Target, a ribonuclease P protein component from Cytophagales: MSAYRLPKSGRLRGQKKIQELFKRGSSFYLQPFRVVFLKTTGTEAGHQVLFSVSKRDFKKATSRNRIKRLMKEAYRLNQNHISSLPELQIAYIYTAKEWPDFSLIQEKLIESFGRLKQYVEKS

Starting design, a nanobody (VHH): QVQLQESGGGLVQPGGSLRLSCAASGSSIRNYVPGWYRQPPGKQREWVATISSRGTTLYADSVKGRFAISRDNAKNTVYLQMNDLKPEDTAVYYCNARGYGSNSWGQGTQVTVSS

Backbone model:
Amino acid sequence: MSAYRLPKSGRLRGQKKIQELFKRGSSFYLQPFRVVFLKTTGTEAGHQVLFSVSKRDFKKATSRNRIKRLMKEAYRLNQNHISSLPELQIAYIYTAKEWPDFSLIQEKLIESFGRLKQYVEKS
Amino acid sequence: QVQLQESGGGLVQPGGSLRLSCAASGSSIRNYVPGWYRQPPGKQREWVATISSRGTTLYADSVKGRFAISRDNAKNTVYLQMNDLKPEDTAVYYCNARGYGSNSWGQGTQVTVSS
Repeated sequence: MSAYRLPKSGRLRGQKKIQELFKRGSSFYLQPFRVVFLKTTGTEAGHQVLFSVSKRDFKKATSRNRIKRLMKEAYRLNQNHISSLPELQIAYIYTAKEWPDFSLIQEKLIESFGRLKQYVEKS
Repeated sequence: QVQLQESGGGLVQPGGSLRLSCAASGSSIRNYVPGWYRQPPGKQREWVATISSRGTTLYADSVKGRFAISRDNAKNTVYLQMNDLKPEDTAVYYCNARGYGSNSWGQGTQVTVSS
């Protein structure tokens, strides 16, 4: 039960950390996401994750916030899948034009975890 | 609101195999992402395996290569095939189903791996 909560330490914050993630991170596309990730030194209590939605395709902040909530919920329910990986900073960027449903978001988020495992295990 | 009922647990020797079943009722399991968790004696519940709606499977490192999750949407059932069992696999195994606004659990089934 409590394992499904996204603790405050699990949110990627800070302009410098976010800039480093996008400058030095690896990325891949897995529609509807662009996923950016960076292995860190392991000083946090777990992965730090950020969710973003393009203003280009969703002009209203309320629309972007609703999509972010769907992504956050899918991550919260499934984050245990990657808890054994070395600590990562991760950004999930919703890049599709279509309004998502939760089922699609959850499915693709789970698929992204498989890819993260492959990338981290290869390095 | 999906209800989940596990079965297939029992006592098995090291190196043995068991197949767990999770029968879903009240809703179709195809609308959910099912998974298996386990709680070893005196420890916190830990994730074991997940199968997505499109058939993507993920496993905890400790069981990868030995366990296989599958689903049969027509029978509304999820399975966990457990091979090459070890004493550290001893736990109560729980079926779980994740959907929007829903996070359902079964009652658990005991698996004991002992000489």

The site is a mostly helical surface of the target. In the starting design, the binder's CDR1 and CDR2 lie along the helix bearing Q106, E107 and I110, with CDR2 and framework W47 also meeting the target's H81. CDR3 reaches the target's L70, L77, N78, F102 and Q106, while framework Y37 and W105 contact its Y4.

Residues are numbered sequentially along each chain, not by an antibody scheme. All structures and outcomes here are computed rather than measured, so real binding may differ.

## Step 1: N103S

The binder's N103, in CDR3, rests against the target's L77. Shortening it to serine leaves predicted binding about the same, and the mutation is not kept. Serine loses that contact and only grazes the target's Y4, while binder Y100 picks up a contact with the target's E73. The asparagine's contact with L77 appears dispensable.

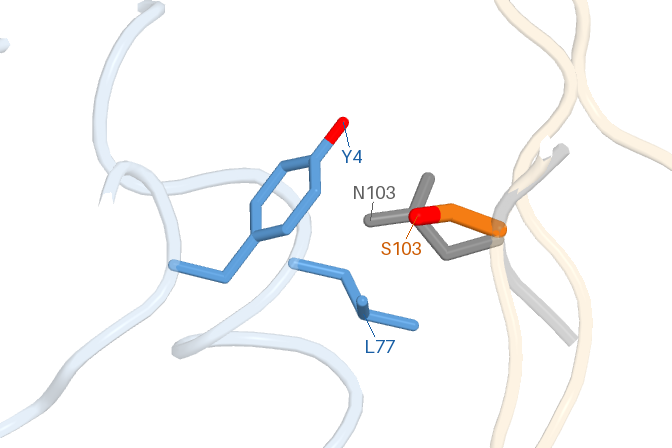
N103S near the target's Y4 and L77, with the old side chain in gray, the new one in orange and target residues in blue. The close-ups each come from a single predicted structure, whose polar contacts are dashed; a bond that most other predictions lack is treated as absent in the text.

## Step 2: P34L

The binder's P34, in CDR1, has no consistent contact with the target. Replacing it with leucine is computed to be favorable, and this becomes the working design.

Leucine makes no consistent contact either, but the interface shifts elsewhere. Binder Y37 and R98 now hydrogen bond to the target's N80, and R98 also bonds to the backbone of L77 while letting go of N78. Binder N103 and W105 lose their contacts with the target's L77 and Y4, respectively. The effect is probably indirect: leucine restores a backbone NH and may fill the nanobody's core better, changing how neighboring residues are presented.

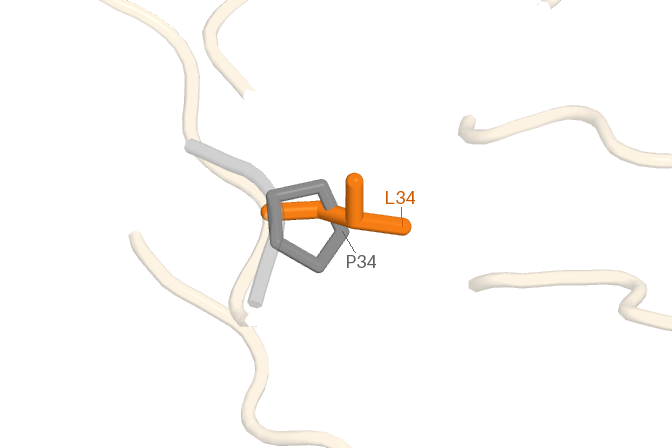
P34L in the binder, with no target residue close enough to be drawn.

## Step 3: S53K and G99S

In CDR2, the binder's S53 hydrogen bonds to the target's E107 through both backbone and side chain. In CDR3, G99 just brushes the target's L77, F102 and Q106. With lysine at 53 and serine at 99, predicted binding is weaker, and the pair is dropped.

K53 contacts and hydrogen bonds to the target's S103, forming no salt bridge with E107 despite the opposite charges. S99 remains as peripheral as the glycine, and binder R98 loses its bond to the target's N80. Giving up the bonds to E107 is a plausible cost, though the two mutations cannot be separated.

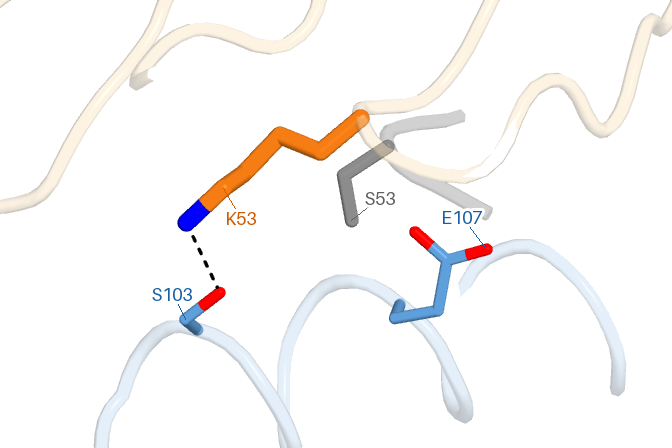
S53K beside the target's S103 and E107.

## Step 4: R54Y

The binder's R54, in CDR2, lies against the target's E107 and hydrogen bonds to it through the backbone. Tyrosine here is predicted to diminish binding sharply and is not kept. The variant has no reliable placement on the target, so its contacts are unknown. A flexible, positive side chain may suit the glutamate's surroundings much better than a rigid, neutral ring.

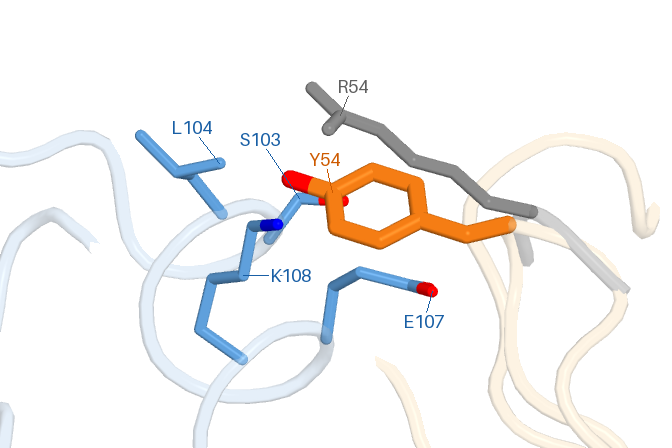
R54Y overlaid on the earlier design's pose, with the target's S103, L104, E107 and K108.

## Step 5: Y100R

The binder's Y100, in CDR3, sits against the target's F102. Arginine in its place is predicted to boost binding and joins P34L in the working design.

R100 keeps the contact with F102, reaches the target's L70 and forms a salt bridge with its E73. Elsewhere, binder Y59 loses a backbone hydrogen bond to the target's K117. Arginine can lay its long stem on a hydrophobic patch while its tip meets a nearby acid, which may help in this particular design.

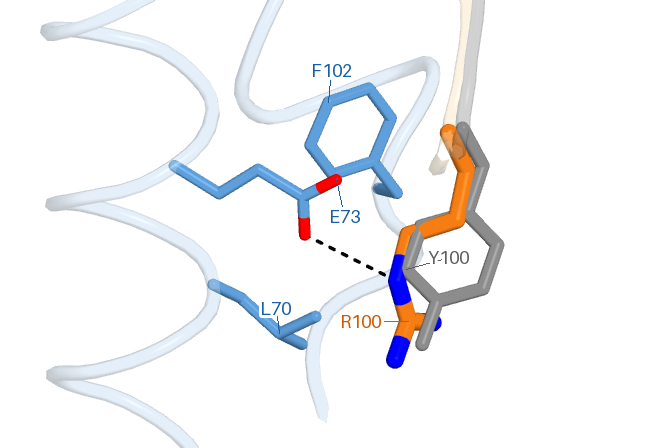
Y100R among the target's L70, E73 and F102.

## Step 6: N31Y and T50L

The binder's N31, in CDR1, only skims the target's S103 and Q106, while T50, in CDR2, touches H81 and hydrogen bonds to it. The change to tyrosine and leucine is computed to be unfavorable and is set aside.

Y31 gains no firm contact. L50 touches the target's H81 and I110 but cannot make the hydrogen bond. Binder Y37 now bonds to H81, L58 loses contact with it, and Y59 regains its bond to the target's K117. Leucine may crowd the space around the histidine, but the tyrosine could also be responsible.

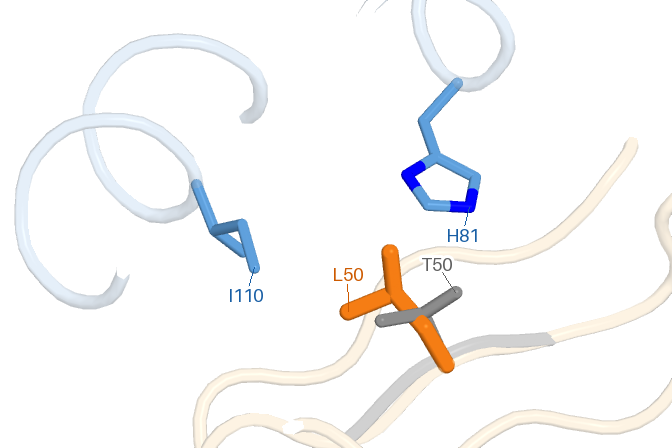
T50L next to the target's H81 and I110.

## Step 7: S52T

The binder's S52, in CDR2, hydrogen bonds to the target's E107 and nestles against I110. Predicted binding is weaker with threonine, so serine stays.

T52 keeps both interactions and also presses against E107, while binder R98 switches its hydrogen bond from the target's N80 to N78. These contacts do not clearly explain the decline. The position may be too tight to take even an extra methyl group comfortably.

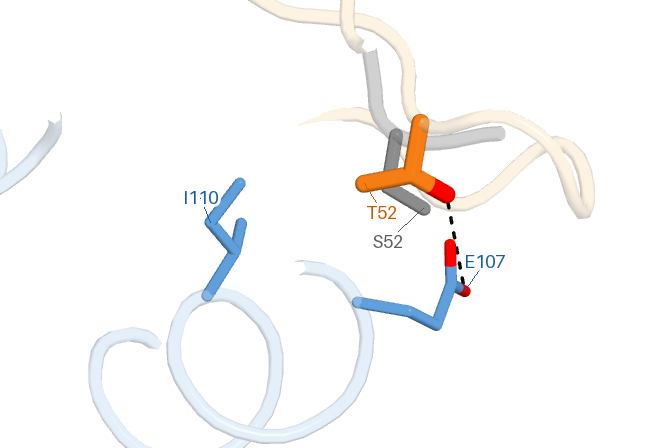
S52T with the target's E107 and I110.

## Step 8: T50N and S53Y

This step changes the binder's T50, which touches and hydrogen bonds to the target's H81, together with S53, which hydrogen bonds to E107. Asparagine and tyrosine together are computed to be strongly unfavorable, and neither is carried forward.

The prediction settles on no trustworthy arrangement of the complex. Either mutation could be the cause, although tyrosine, like lysine in step 3, removes the small serine that fits against E107.

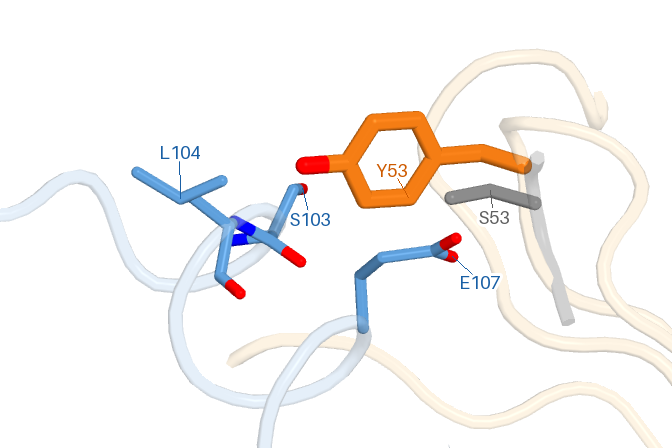
S53Y near the target's S103, L104 and E107.

## Step 9: T50V

The binder's T50, still in contact with the target's H81 and hydrogen bonded to it, now becomes valine, which has nearly the same shape but no hydroxyl. Predicted binding is essentially unchanged, and the working design retains threonine.

V50 still rests on H81. Binder L58 moves from the target's H81 and I110 toward F113, and Y59 recovers its backbone bond to K117. A compact, branched shape seems to matter more at position 50 than the hydrogen bond does.

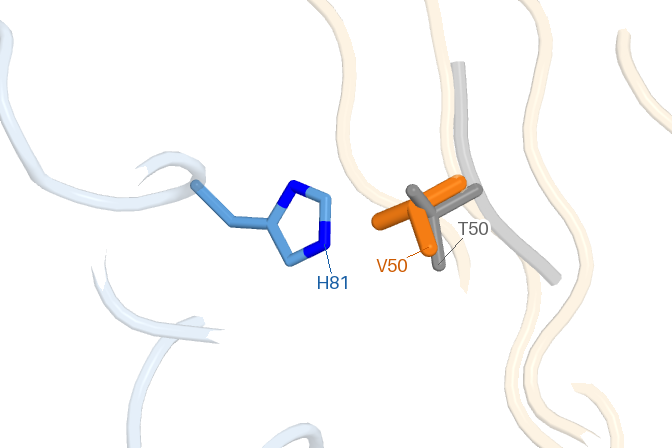
T50V against the target's H81.

## Step 10: T50V and R98K

The same valine mutation beside the target's H81 is combined with lysine at binder position 98, in CDR3. The original R98 lies along the target's L77, hydrogen bonds to that residue's backbone and to N80, and uses its own backbone to bond to Q106. Predicted binding is stronger, and both mutations enter the working design.

V50 keeps its contact with H81. K98 retains the contact with L77 and the backbone bond to Q106 but loses the arginine's other hydrogen bonds. Binder N103 returns to the target's L77, Y59 bonds to K117, and L58 leaves H81.

Since T50V alone was neutral, the gain probably comes from R98K, by itself or in concert with valine. The slimmer lysine may let CDR3 settle more comfortably against L77.

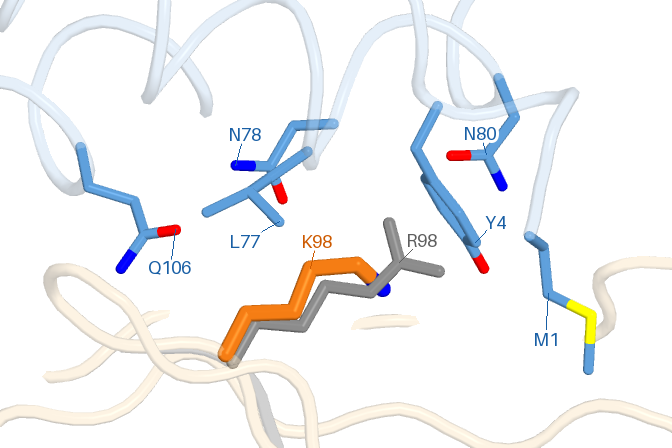
R98K surrounded by the target's M1, Y4, L77, N78, N80 and Q106.

## Step 11: S52K

The binder's S52, hydrogen bonded to the target's E107 and touching I110, is changed to lysine. Predicted binding is far weaker, and the mutation is discarded.

No dependable binding mode emerges. Together with the threonine result, this suggests that room is the limit at position 52, and a charge complementary to E107 does not make up for the bulk.

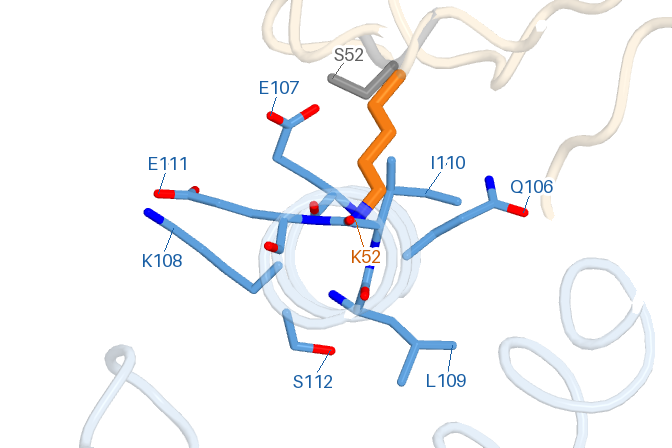
S52K overlaid on the earlier design's pose, alongside the target's Q106 through S112.

## Step 12: Y59H

The binder's Y59, in CDR2, hydrogen bonds to the target's K117 through its backbone. Histidine is computed to be roughly neutral and is not adopted. H59 has only a glancing contact with K117. That bond has come and gone in earlier steps without tracking the outcome, so it probably contributes little.

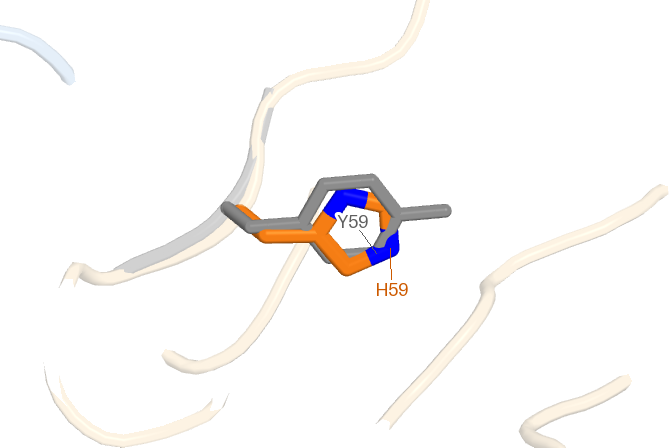
Y59H in the binder, with no target residue near enough to be drawn.

## Step 13: R54K and G99W

The binder's R54 lies against the target's E107, with a backbone hydrogen bond to it, and sits near the like-charged K108. G99 makes only faint contact with the target's L77, F102 and Q106. Lysine at 54 with tryptophan at 99 is predicted to diminish binding, so the working design stands.

K54 preserves the interactions with E107, and W99 lies against the target's F102 and S103. Binder K98 gains a bond to the target's L77 backbone, and R100 forms a salt bridge with E73. However, binder S53 loses its bonds to the target's E107, and N31 loses contact with S103. The tryptophan may pry the neighboring loops away from the helix, though a role for R54K cannot be excluded.

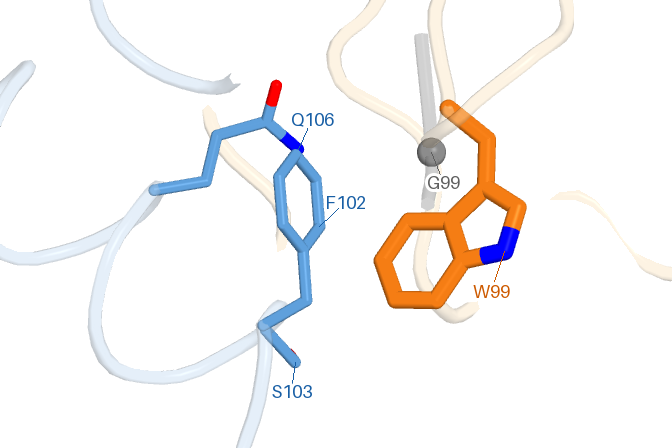
G99W beside the target's F102, S103 and Q106.

## Step 14: K98N

The binder's K98 runs along the target's L77 and makes a backbone hydrogen bond to Q106. Shortening it to asparagine is computed to be unfavorable, and lysine is retained.

N98 is only loosely in touch with the target's L77, N78 and Q106. Binder N31 and N103 also lose their contacts with the target's S103 and L77, respectively. Lysine and arginine both offer a long aliphatic stem to cover the leucine, which asparagine lacks. The lost positive charge may matter too.

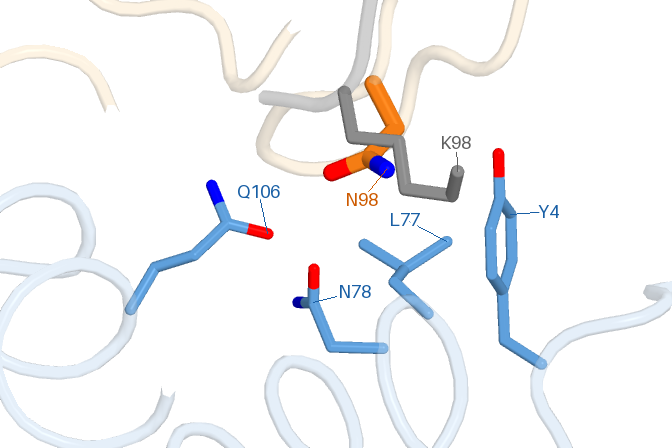
K98N near the target's Y4, L77, N78 and Q106.

## Step 15: R100Y

In the current working design, the binder's R100 contacts the target's F102 but shows no steady salt bridge to E73. Restoring tyrosine makes no clear difference to predicted binding, and arginine stays.

Y100 rests on the target's L70 and F102. The advantage arginine had in step 5 therefore seems to depend on the surrounding residues. With lysine at 98 and valine at 50, either side chain appears to cover this patch adequately.

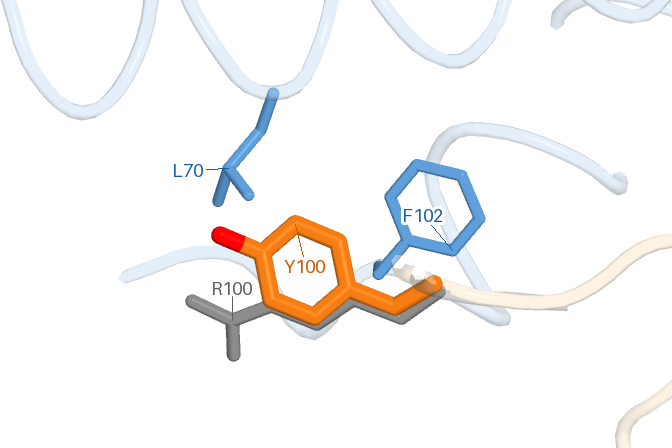
R100Y with the target's L70 and F102.

## Step 16: L58A and S102G

The binder's L58, in CDR2, leans on the target's I110 and F113, while binder S102, in CDR3, scarcely reaches L77. Trimming them to alanine and glycine is predicted to diminish binding greatly, and both mutations are rejected.

A58 has no lasting contact, and G102 only grazes the target's E73 and L77. Binder T56 also parts from the target's I110, Y59 loses its bond to K117, and D61 is no longer near the like-charged E121. Uncovering the hydrophobic patch is the likelier cause, although added flexibility from the glycine could contribute.

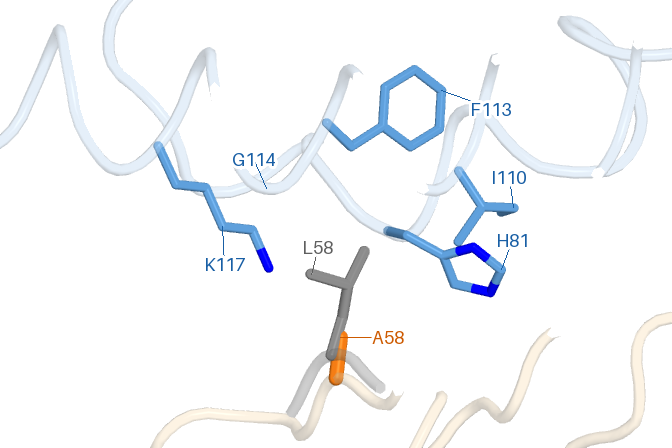
L58A facing the target's H81, I110, F113, G114 and K117.

## The resulting design

The best design is the one from step 10, carrying P34L, T50V, R98K and Y100R. Its predicted binding is much stronger than that of the start, and its interface is modelled with confidence.

Final sequence: QVQLQESGGGLVQPGGSLRLSCAASGSSIRNYVLGWYRQPPGKQREWVAVISSRGTTLYADSVKGRFAISRDNAKNTVYLQMNDLKPEDTAVYYCNAKGRGSNSWGQGTQVTVSS

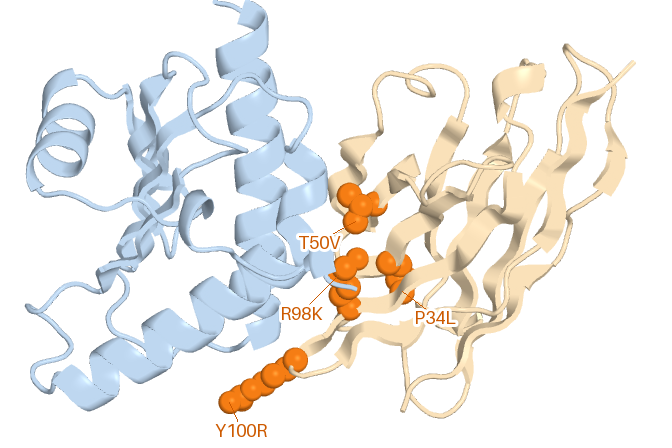
The whole final complex, with the target in pale blue, the binder in pale orange and side chains that differ from the start as orange spheres.

## What this target wants

The predictions favor a close fit of CDR2 around the target's E107. That means small, hydrogen-bonding serines at binder positions 52 and 53, and arginine at 54, whose backbone also bonds to the glutamate. Even threonine at 52 weakens predicted binding, and lysine at 52 or tyrosine at 54 is much worse. Larger residues at 53 fare poorly too, though they were tried only in pairs.

The target's I110 and F113 appear to need hydrophobic cover, supplied by binder L58, with V33 and T56 also on I110. Against the target's H81, binder W47 is joined by a compact, branched residue at 50, either valine or threonine.

In CDR3, the predictions favor a long side chain at 98 across the target's L77, preferably lysine, and either arginine or tyrosine at 100 against the target's F102. Glycine is the cautious choice at 99, since both replacements belonged to pairs with weaker predicted binding. Away from the interface, leucine is preferred to proline at binder position 34, while 59 and 103 tolerate the changes tried.

The main things to avoid are adding bulk near the target's E107 and shortening the side chains that cover its L77, I110 and F113.